Designing a minibinder against UPF0235 protein SE16_03750

An arginine projects from a loop of the target, the bacterial UPF0235 protein SE16_03750, offering a positively charged tip for salt bridges and a long stem for packing. Helices 3 and 4 of an 86-residue minibinder meet it in the starting model. All structures and binding effects described here are computed predictions, not measurements.

Target sequence: MMDLPFARSDGDGVLLTVHVQPRAARTQVAGVHGDALKIRLNAPPVDGRANDALCAFLAEMFGVPRRAVEIVQGDTARRKIVRIEGVTLQDVGNCLA

Starting binder: SEIEEAIEDFFEYYGDYFEKALKYLEKAIKRIDVPALLEAVKSMNEEEFEDLEDEVYEEILENGGSEKVANAADSLLHLYYLIAHQ

Here is the predicted structure of the unmutated complex.
Amino acid sequence: MMDLPFARSDGDGVLLTVHVQPRAARTQVAGVHGDALKIRLNAPPVDGRANDALCAFLAEMFGVPRRAVEIVQGDTARRKIVRIEGVTLQDVGNCLA
Amino acid sequence: SEIEEAIEDFFEYYGDYFEKALKYLEKAIKRIDVPALLEAVKSMNEEEFEDLEDEVYEEILENGGSEKVANAADSLLHLYYLIAHQ
């Protein structure tokens, strides 16, 4: 059993279950909430801005190009599934330790 | 001002949802007494308020509200926060 309930392997990448809170004062990881990684975003939840901010934040955190990060479910919901190409579960654990 | 900007943003993005947002917000915060709400929010720091806002969002979805209605309600709650901290 993995100690990262929000992450699972997917081919050459990972799938992250995230819970996004927009309109936050700072963009930051805010812990594990249930089976999701809670991420506060300093971005409004309109016109795709929060989605863009989320993907940029994750790309920077894991050191991958922006195009390697894709929201695969939950475009209009705070709960999302995000795929990150070229990242292992060990990478996720190391970045969030 | 920050309050004026928040009012303008609300009407730009959520104006059509005002009545629904109020209805669901009241249900989510149970027995909302506006003076009591302002007093509680006044004592919250930024992270405490952000956690309340997220809890209200989740409660509204659970009550059958849409994502847009829930975000509109959070925008109104944010206005209360700004007023309480002026």

Each candidate is made from the best design so far and compared with it. Mutations carry forward only where stated.

1. In p.Asp51Leu/p.Glu67Phe, two binder acids become hydrophobic. Asp51 in helix 3 forms salt bridges with target Lys38 and Arg40, while Glu67 in helix 4 rests against target Thr76 and Ala77. The predicted result is poorer binding. No reliable binding pose emerges. Lost charge pairing may be responsible, but the effects of the mutations cannot be separated.

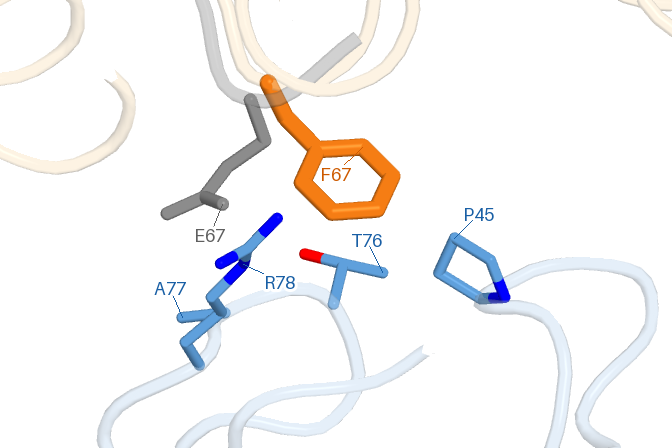
Mutation p.Glu67Phe, overlaid on the earlier pose, with the old side chain gray, the new one orange, and target Pro45, Thr76, Ala77 and Arg78 blue. Only one of the repeated predictions is pictured each time, with dashes for its possible hydrogen bonds; the text follows the consensus of the predictions, so the two can differ.

2. Mutation p.Asp9Glu lengthens a helix 1 acid that has no persistent target contact. Should it be made, recognition of the target is expected to improve. Glu9 forms a salt bridge with target Arg23, probably through its extra reach, and binder Tyr13 gains packing and a hydrogen bond with target Asp47. The mutation is kept.

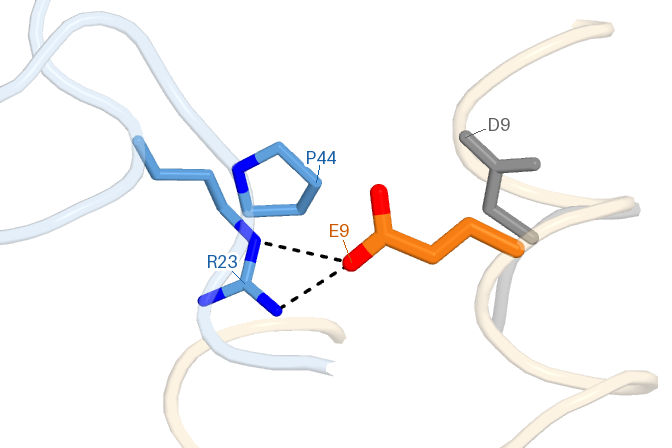
Mutation p.Asp9Glu beside target Arg23 and Pro44.

3. Mutation p.His78Tyr enlarges a helix 4 ring that lies against target Arg23. With it, the binder is expected to bind less tightly. The complex cannot be modelled with confidence, so a poor fit for the larger ring is only a possibility.

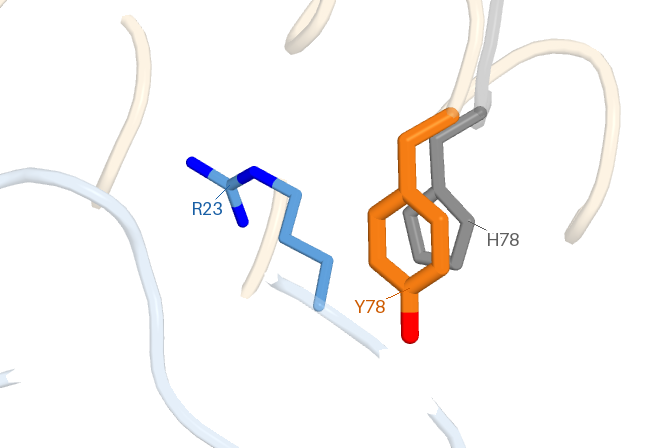
Mutation p.His78Tyr beside target Arg23.

4. Mutation p.Glu58Pro replaces a helix 3 residue that hydrogen-bonds to target His33. In the prediction, it seems to hurt binding severely, and no dependable pose remains. Proline lacks a backbone amide hydrogen, so it may distort the helix as well as remove the contact.

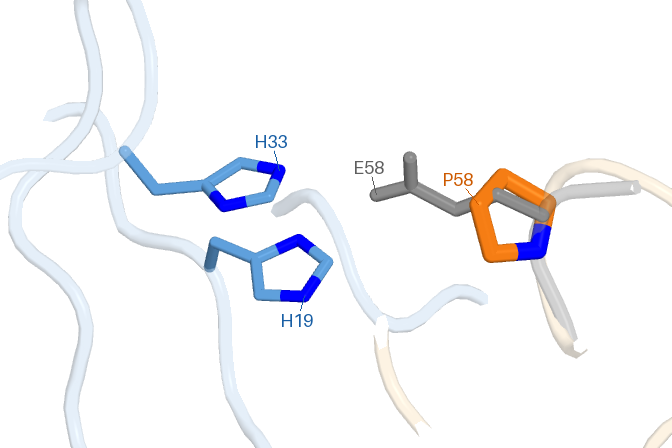
Mutation p.Glu58Pro, overlaid on the earlier pose, near target His19 and His33.

5. Mutation p.Asp54Ser removes a helix 3 acid that hydrogen-bonds to target His19, lies against His19 and Gln21, and pairs with Lys38 and Arg78. Applied to the best design so far, it strongly disfavors predicted binding. The binder's placement becomes uncertain. A short, neutral serine probably cannot replace a carboxylate in this basic patch.

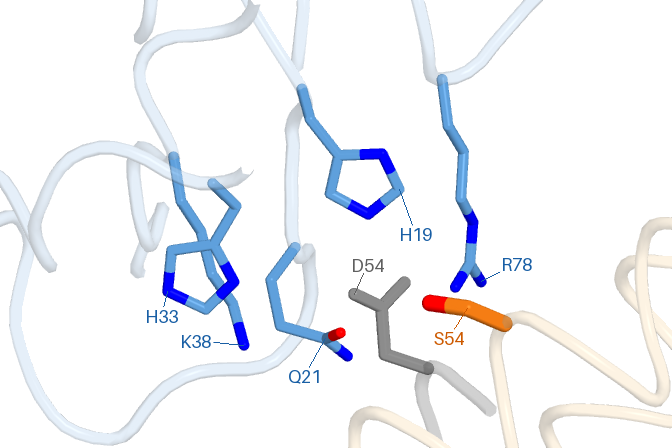
Mutation p.Asp54Ser among target His19, Gln21, Lys38 and Arg78.

6. Candidate p.Tyr14Asp/p.Glu58Tyr changes a helix 1 tyrosine that grazes target Arg23, Pro45 and Val46, along with the glutamate bonded to target His33. The computed verdict is poorer binding. Without a trustworthy pose, the contacts cannot show which mutation is responsible.

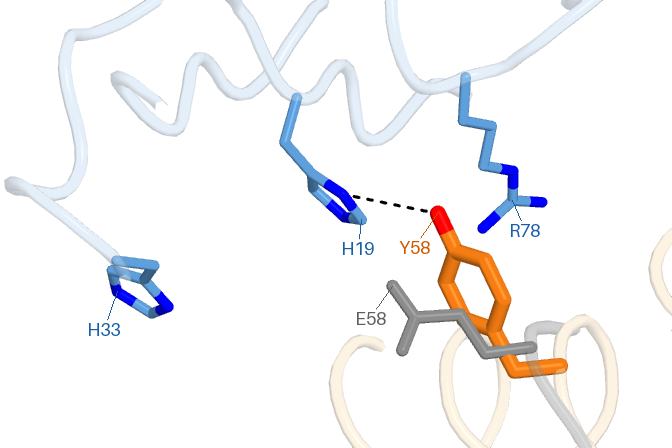
Mutation p.Glu58Tyr near target His19, His33 and Arg78.

7. Mutation p.Glu67His alters the helix 4 acid now resting on target Ala77. If it is made, recognition is predicted to deteriorate. No clear pose results. The negative charge may matter here, since target Ala77 adjoins Arg78.

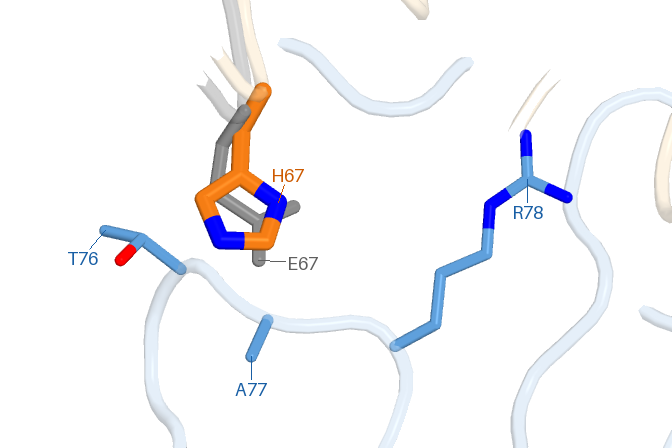
Mutation p.Glu67His beside target Thr76, Ala77 and Arg78.

8. Candidate p.Glu50Leu/p.Glu53Ala removes two helix 3 acids. Binder Glu50 lies against target Gln21 and Ala24, hydrogen-bonds to the Ala25 backbone and pairs with Arg40. Binder Glu53 only brushes target Gln21, Pro22, Arg23 and Arg78. With these mutations, tighter binding is expected. Leu50 nestles against target Gln21, Ala24 and Arg40 and makes a backbone hydrogen bond with Gln21, which binder Ala53 just skims. Binder Glu46 takes over the bond to the target Ala25 backbone, binder Glu67 bonds to target Thr76, and binder Asp74 pairs with target Arg23. Meanwhile, binder Asp54 loses its bridge to target Lys38, and binder Tyr57 its bond to the target Arg78 backbone. Nonpolar packing by leucine plausibly helps, although neither mutation can be credited alone. Both are kept.

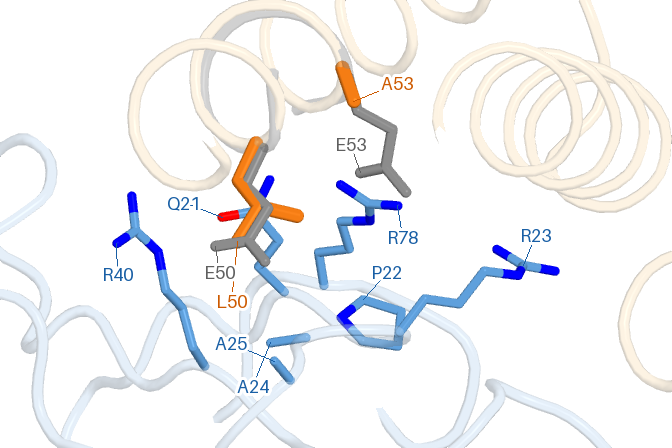
Mutations p.Glu50Leu/p.Glu53Ala with target Gln21 through Ala25, Arg40 and Arg78.

9. Mutation p.Leu50Ser shrinks the side chain lodged against target Gln21, Ala24 and Arg40. In the model, it appears to hurt binding greatly. Ser50 retains the backbone hydrogen bond but loses the packing, although binder Glu47 now leans on target Arg40. This position probably needs bulk to cover the target surface.

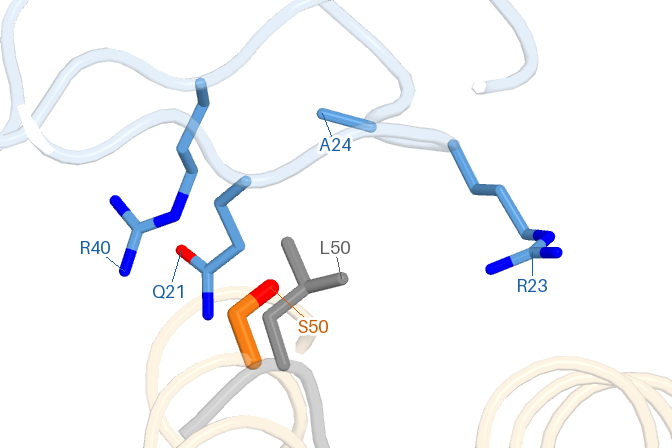
Mutation p.Leu50Ser facing target Gln21, Ala24 and Arg40.

10. Mutation p.Glu47Asp shortens a helix 3 acid in marginal contact with target Arg40. Applied to the best design so far, it is predicted to be binding-neutral. The new aspartate gains a salt bridge and a backbone hydrogen bond with target Arg40, while binder Leu50 loses its packing against target Gln21. These changes may cancel, and Glu47 stays.

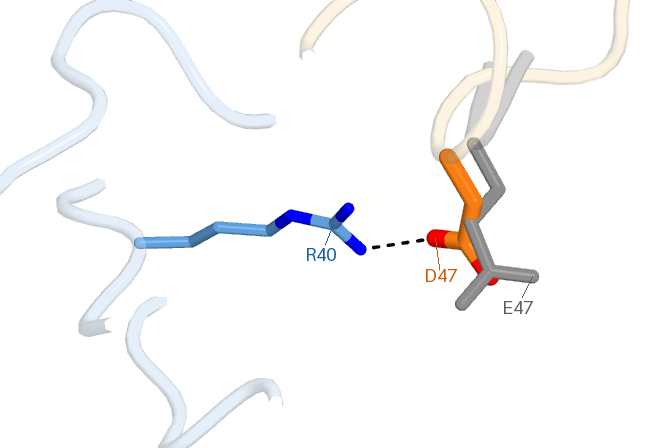
Mutation p.Glu47Asp beside target Arg40.

11. Mutation p.Leu50Tyr puts an aromatic ring where leucine meets target Gln21, Ala24 and Arg40. On balance, predicted binding is essentially unaffected. Tyr50 keeps the backbone bond with target Gln21, covers Ala24 and Arg40, and hydrogen-bonds to the Ala25 backbone. Binder Glu46 loses its hold on that alanine, while binder Asp54 regains target Lys38. Either large side chain apparently supplies enough packing, and Leu50 stays.

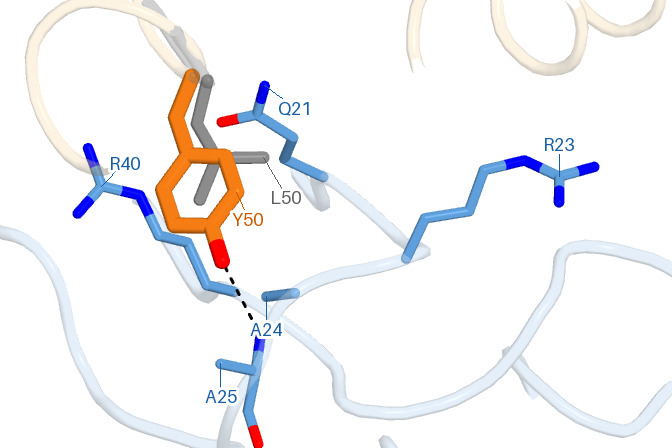
Mutation p.Leu50Tyr facing target Gln21, Ala24, Ala25 and Arg40.

12. Mutation p.Asp74Glu extends the helix 4 acid that bridges target Arg23 and Arg78. Should it be made, recognition is expected to deteriorate. These bridges survive, but helix 3 contacts rearrange. Target Gln21 loses binder Leu50 and bonds to binder Asp51 and Asp54, while target Arg40 trades its bridge to binder Asp51 for packing with binder Glu47. The longer acid may shift how the binder sits.

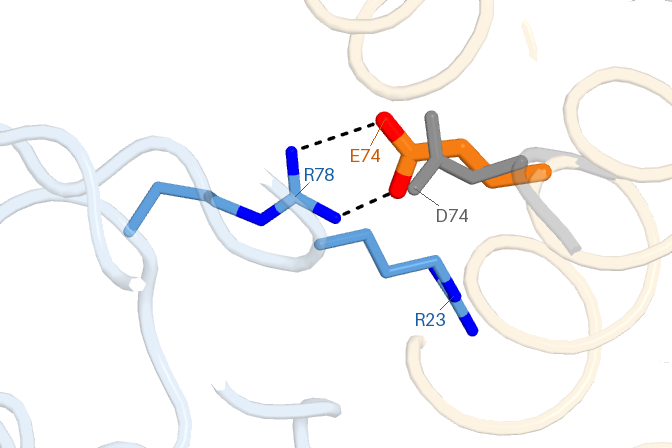
Mutation p.Asp74Glu with target Arg23 and Arg78.

13. Mutation p.Asp54Glu extends the helix 3 acid that contacts target His19, Gln21 and Arg78. With it, the binder is predicted to bind more tightly. Glu54 preserves the interactions with target His19 and Arg78 but leaves Gln21, and binder Asp51 loses its bridge to target Lys38. The contacts do not explain the gain, though a longer acid might reach its partners with less strain. The mutation is kept.

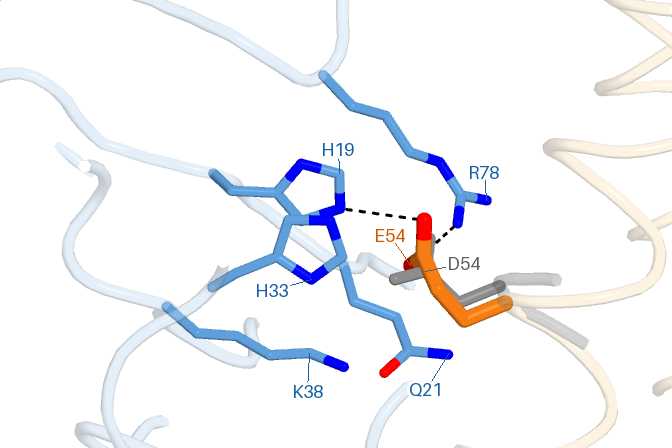
Mutation p.Asp54Glu among target His19, Gln21, Lys38 and Arg78.

14. Mutation p.His78Tyr recurs in the updated binder, where the histidine still rests against target Arg23. The calculation suggests that it hurts binding severely. Tyr78 lies against the same arginine, so the contacts leave the penalty unexplained, but histidine is preferred in both backgrounds.

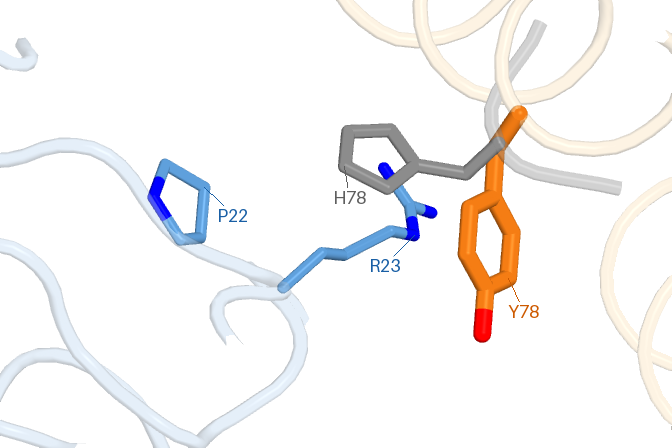
Mutation p.His78Tyr with target Arg23.

15. Mutation p.Glu67Asn puts a shorter, neutral amide in place of the helix 4 acid that bonds to target Thr76 and touches Ala77. Applied to the best design so far, it strongly disfavors modelled binding. No convincing pose is found. Together with the histidine variant, this suggests a need for glutamate's charge, reach or both.

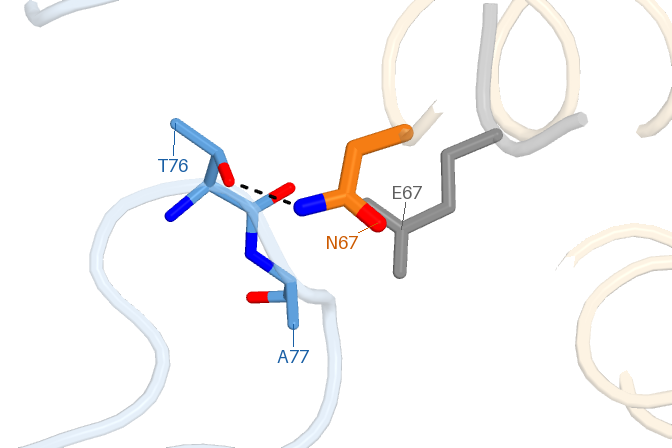
Mutation p.Glu67Asn beside target Thr76 and Ala77.

16. Mutation p.Tyr14Met substitutes a flexible chain for the helix 1 ring now lying on target Val46. The predicted result is poorer binding. Met14 finds no lasting contact, and binder Tyr13 loses its interactions with target Asp47. The ring may steady helix 1 against this loop, which would also fit the earlier candidate containing Asp14.

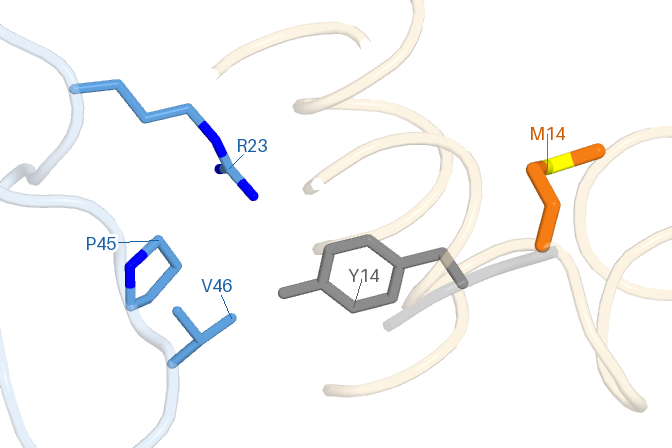
Mutation p.Tyr14Met near target Arg23, Pro45 and Val46.

17. Mutation p.Ser75Lys places a long, basic side chain in helix 4, where serine scarcely reaches target Arg23. If it is made, recognition is predicted to improve. Lys75 lies against that arginine despite their like charges. Binder Tyr14 gains a hydrogen bond to target Arg23, and binder Asn71 gains a backbone hydrogen bond with it and packing on target Pro45. Binder Glu9 loses its bridge to target Arg23, and binder Tyr14 leaves target Val46. The new packing and bonds presumably outweigh these losses and the repulsion. The mutation is kept.

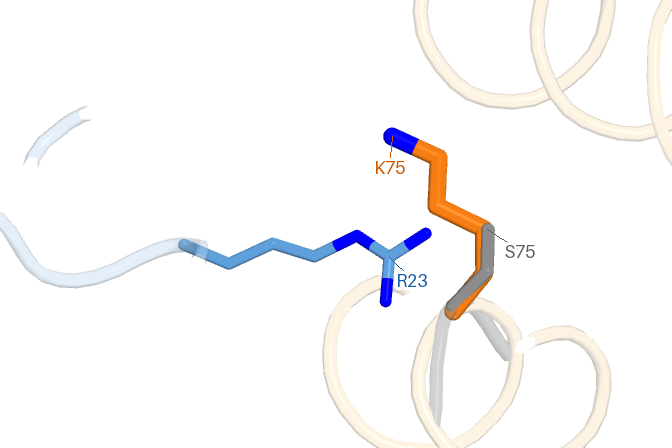
Mutation p.Ser75Lys beside target Arg23.

The best design overall carries p.Asp9Glu/p.Glu50Leu/p.Glu53Ala/p.Asp54Glu/p.Ser75Lys. It is predicted to bind far better than the starting binder, and its interface is modelled with confidence.

Final binder: SEIEEAIEEFFEYYGDYFEKALKYLEKAIKRIDVPALLEAVKSMNEEEFLDLAEEVYEEILENGGSEKVANAADKLLHLYYLIAHQ

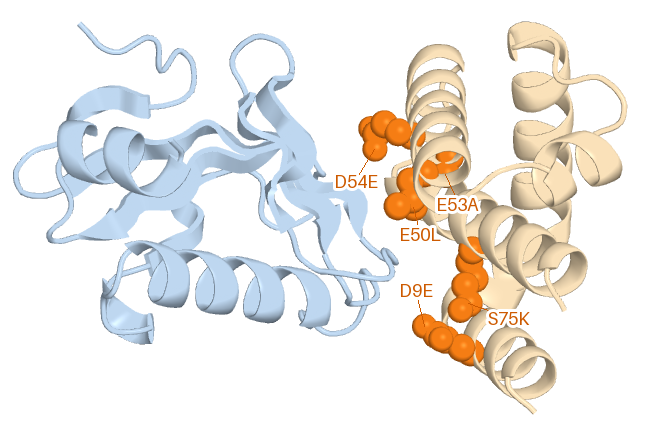
The final complex, with the target pale blue, the binder pale orange and side chains that differ from the start as orange spheres.

The predictions favor a binder that meets this basic site with acids of the appropriate length: Glu54 for target His19 and Arg78, Asp74 for target Arg23 and Arg78, and Glu67 beside target Ala77. Binder Asp51 pairs with target Arg40, though it is never varied alone. Binder Glu9 helps when introduced, but its salt bridge does not persist.

They also favor close packing, with a bulky leucine or tyrosine at binder position 50 against target Ala24 and Arg40, and binder Tyr14, Lys75 and His78 gathered around target Arg23. Binder Tyr13, Glu46, Tyr57 and Asn71 complete the interface, with their alternatives untested. The binder changes to avoid, by these predictions, are serine at 50 or 54, proline at 58 within helix 3, histidine or asparagine at 67, glutamate at 74, tyrosine at 78 and methionine at 14.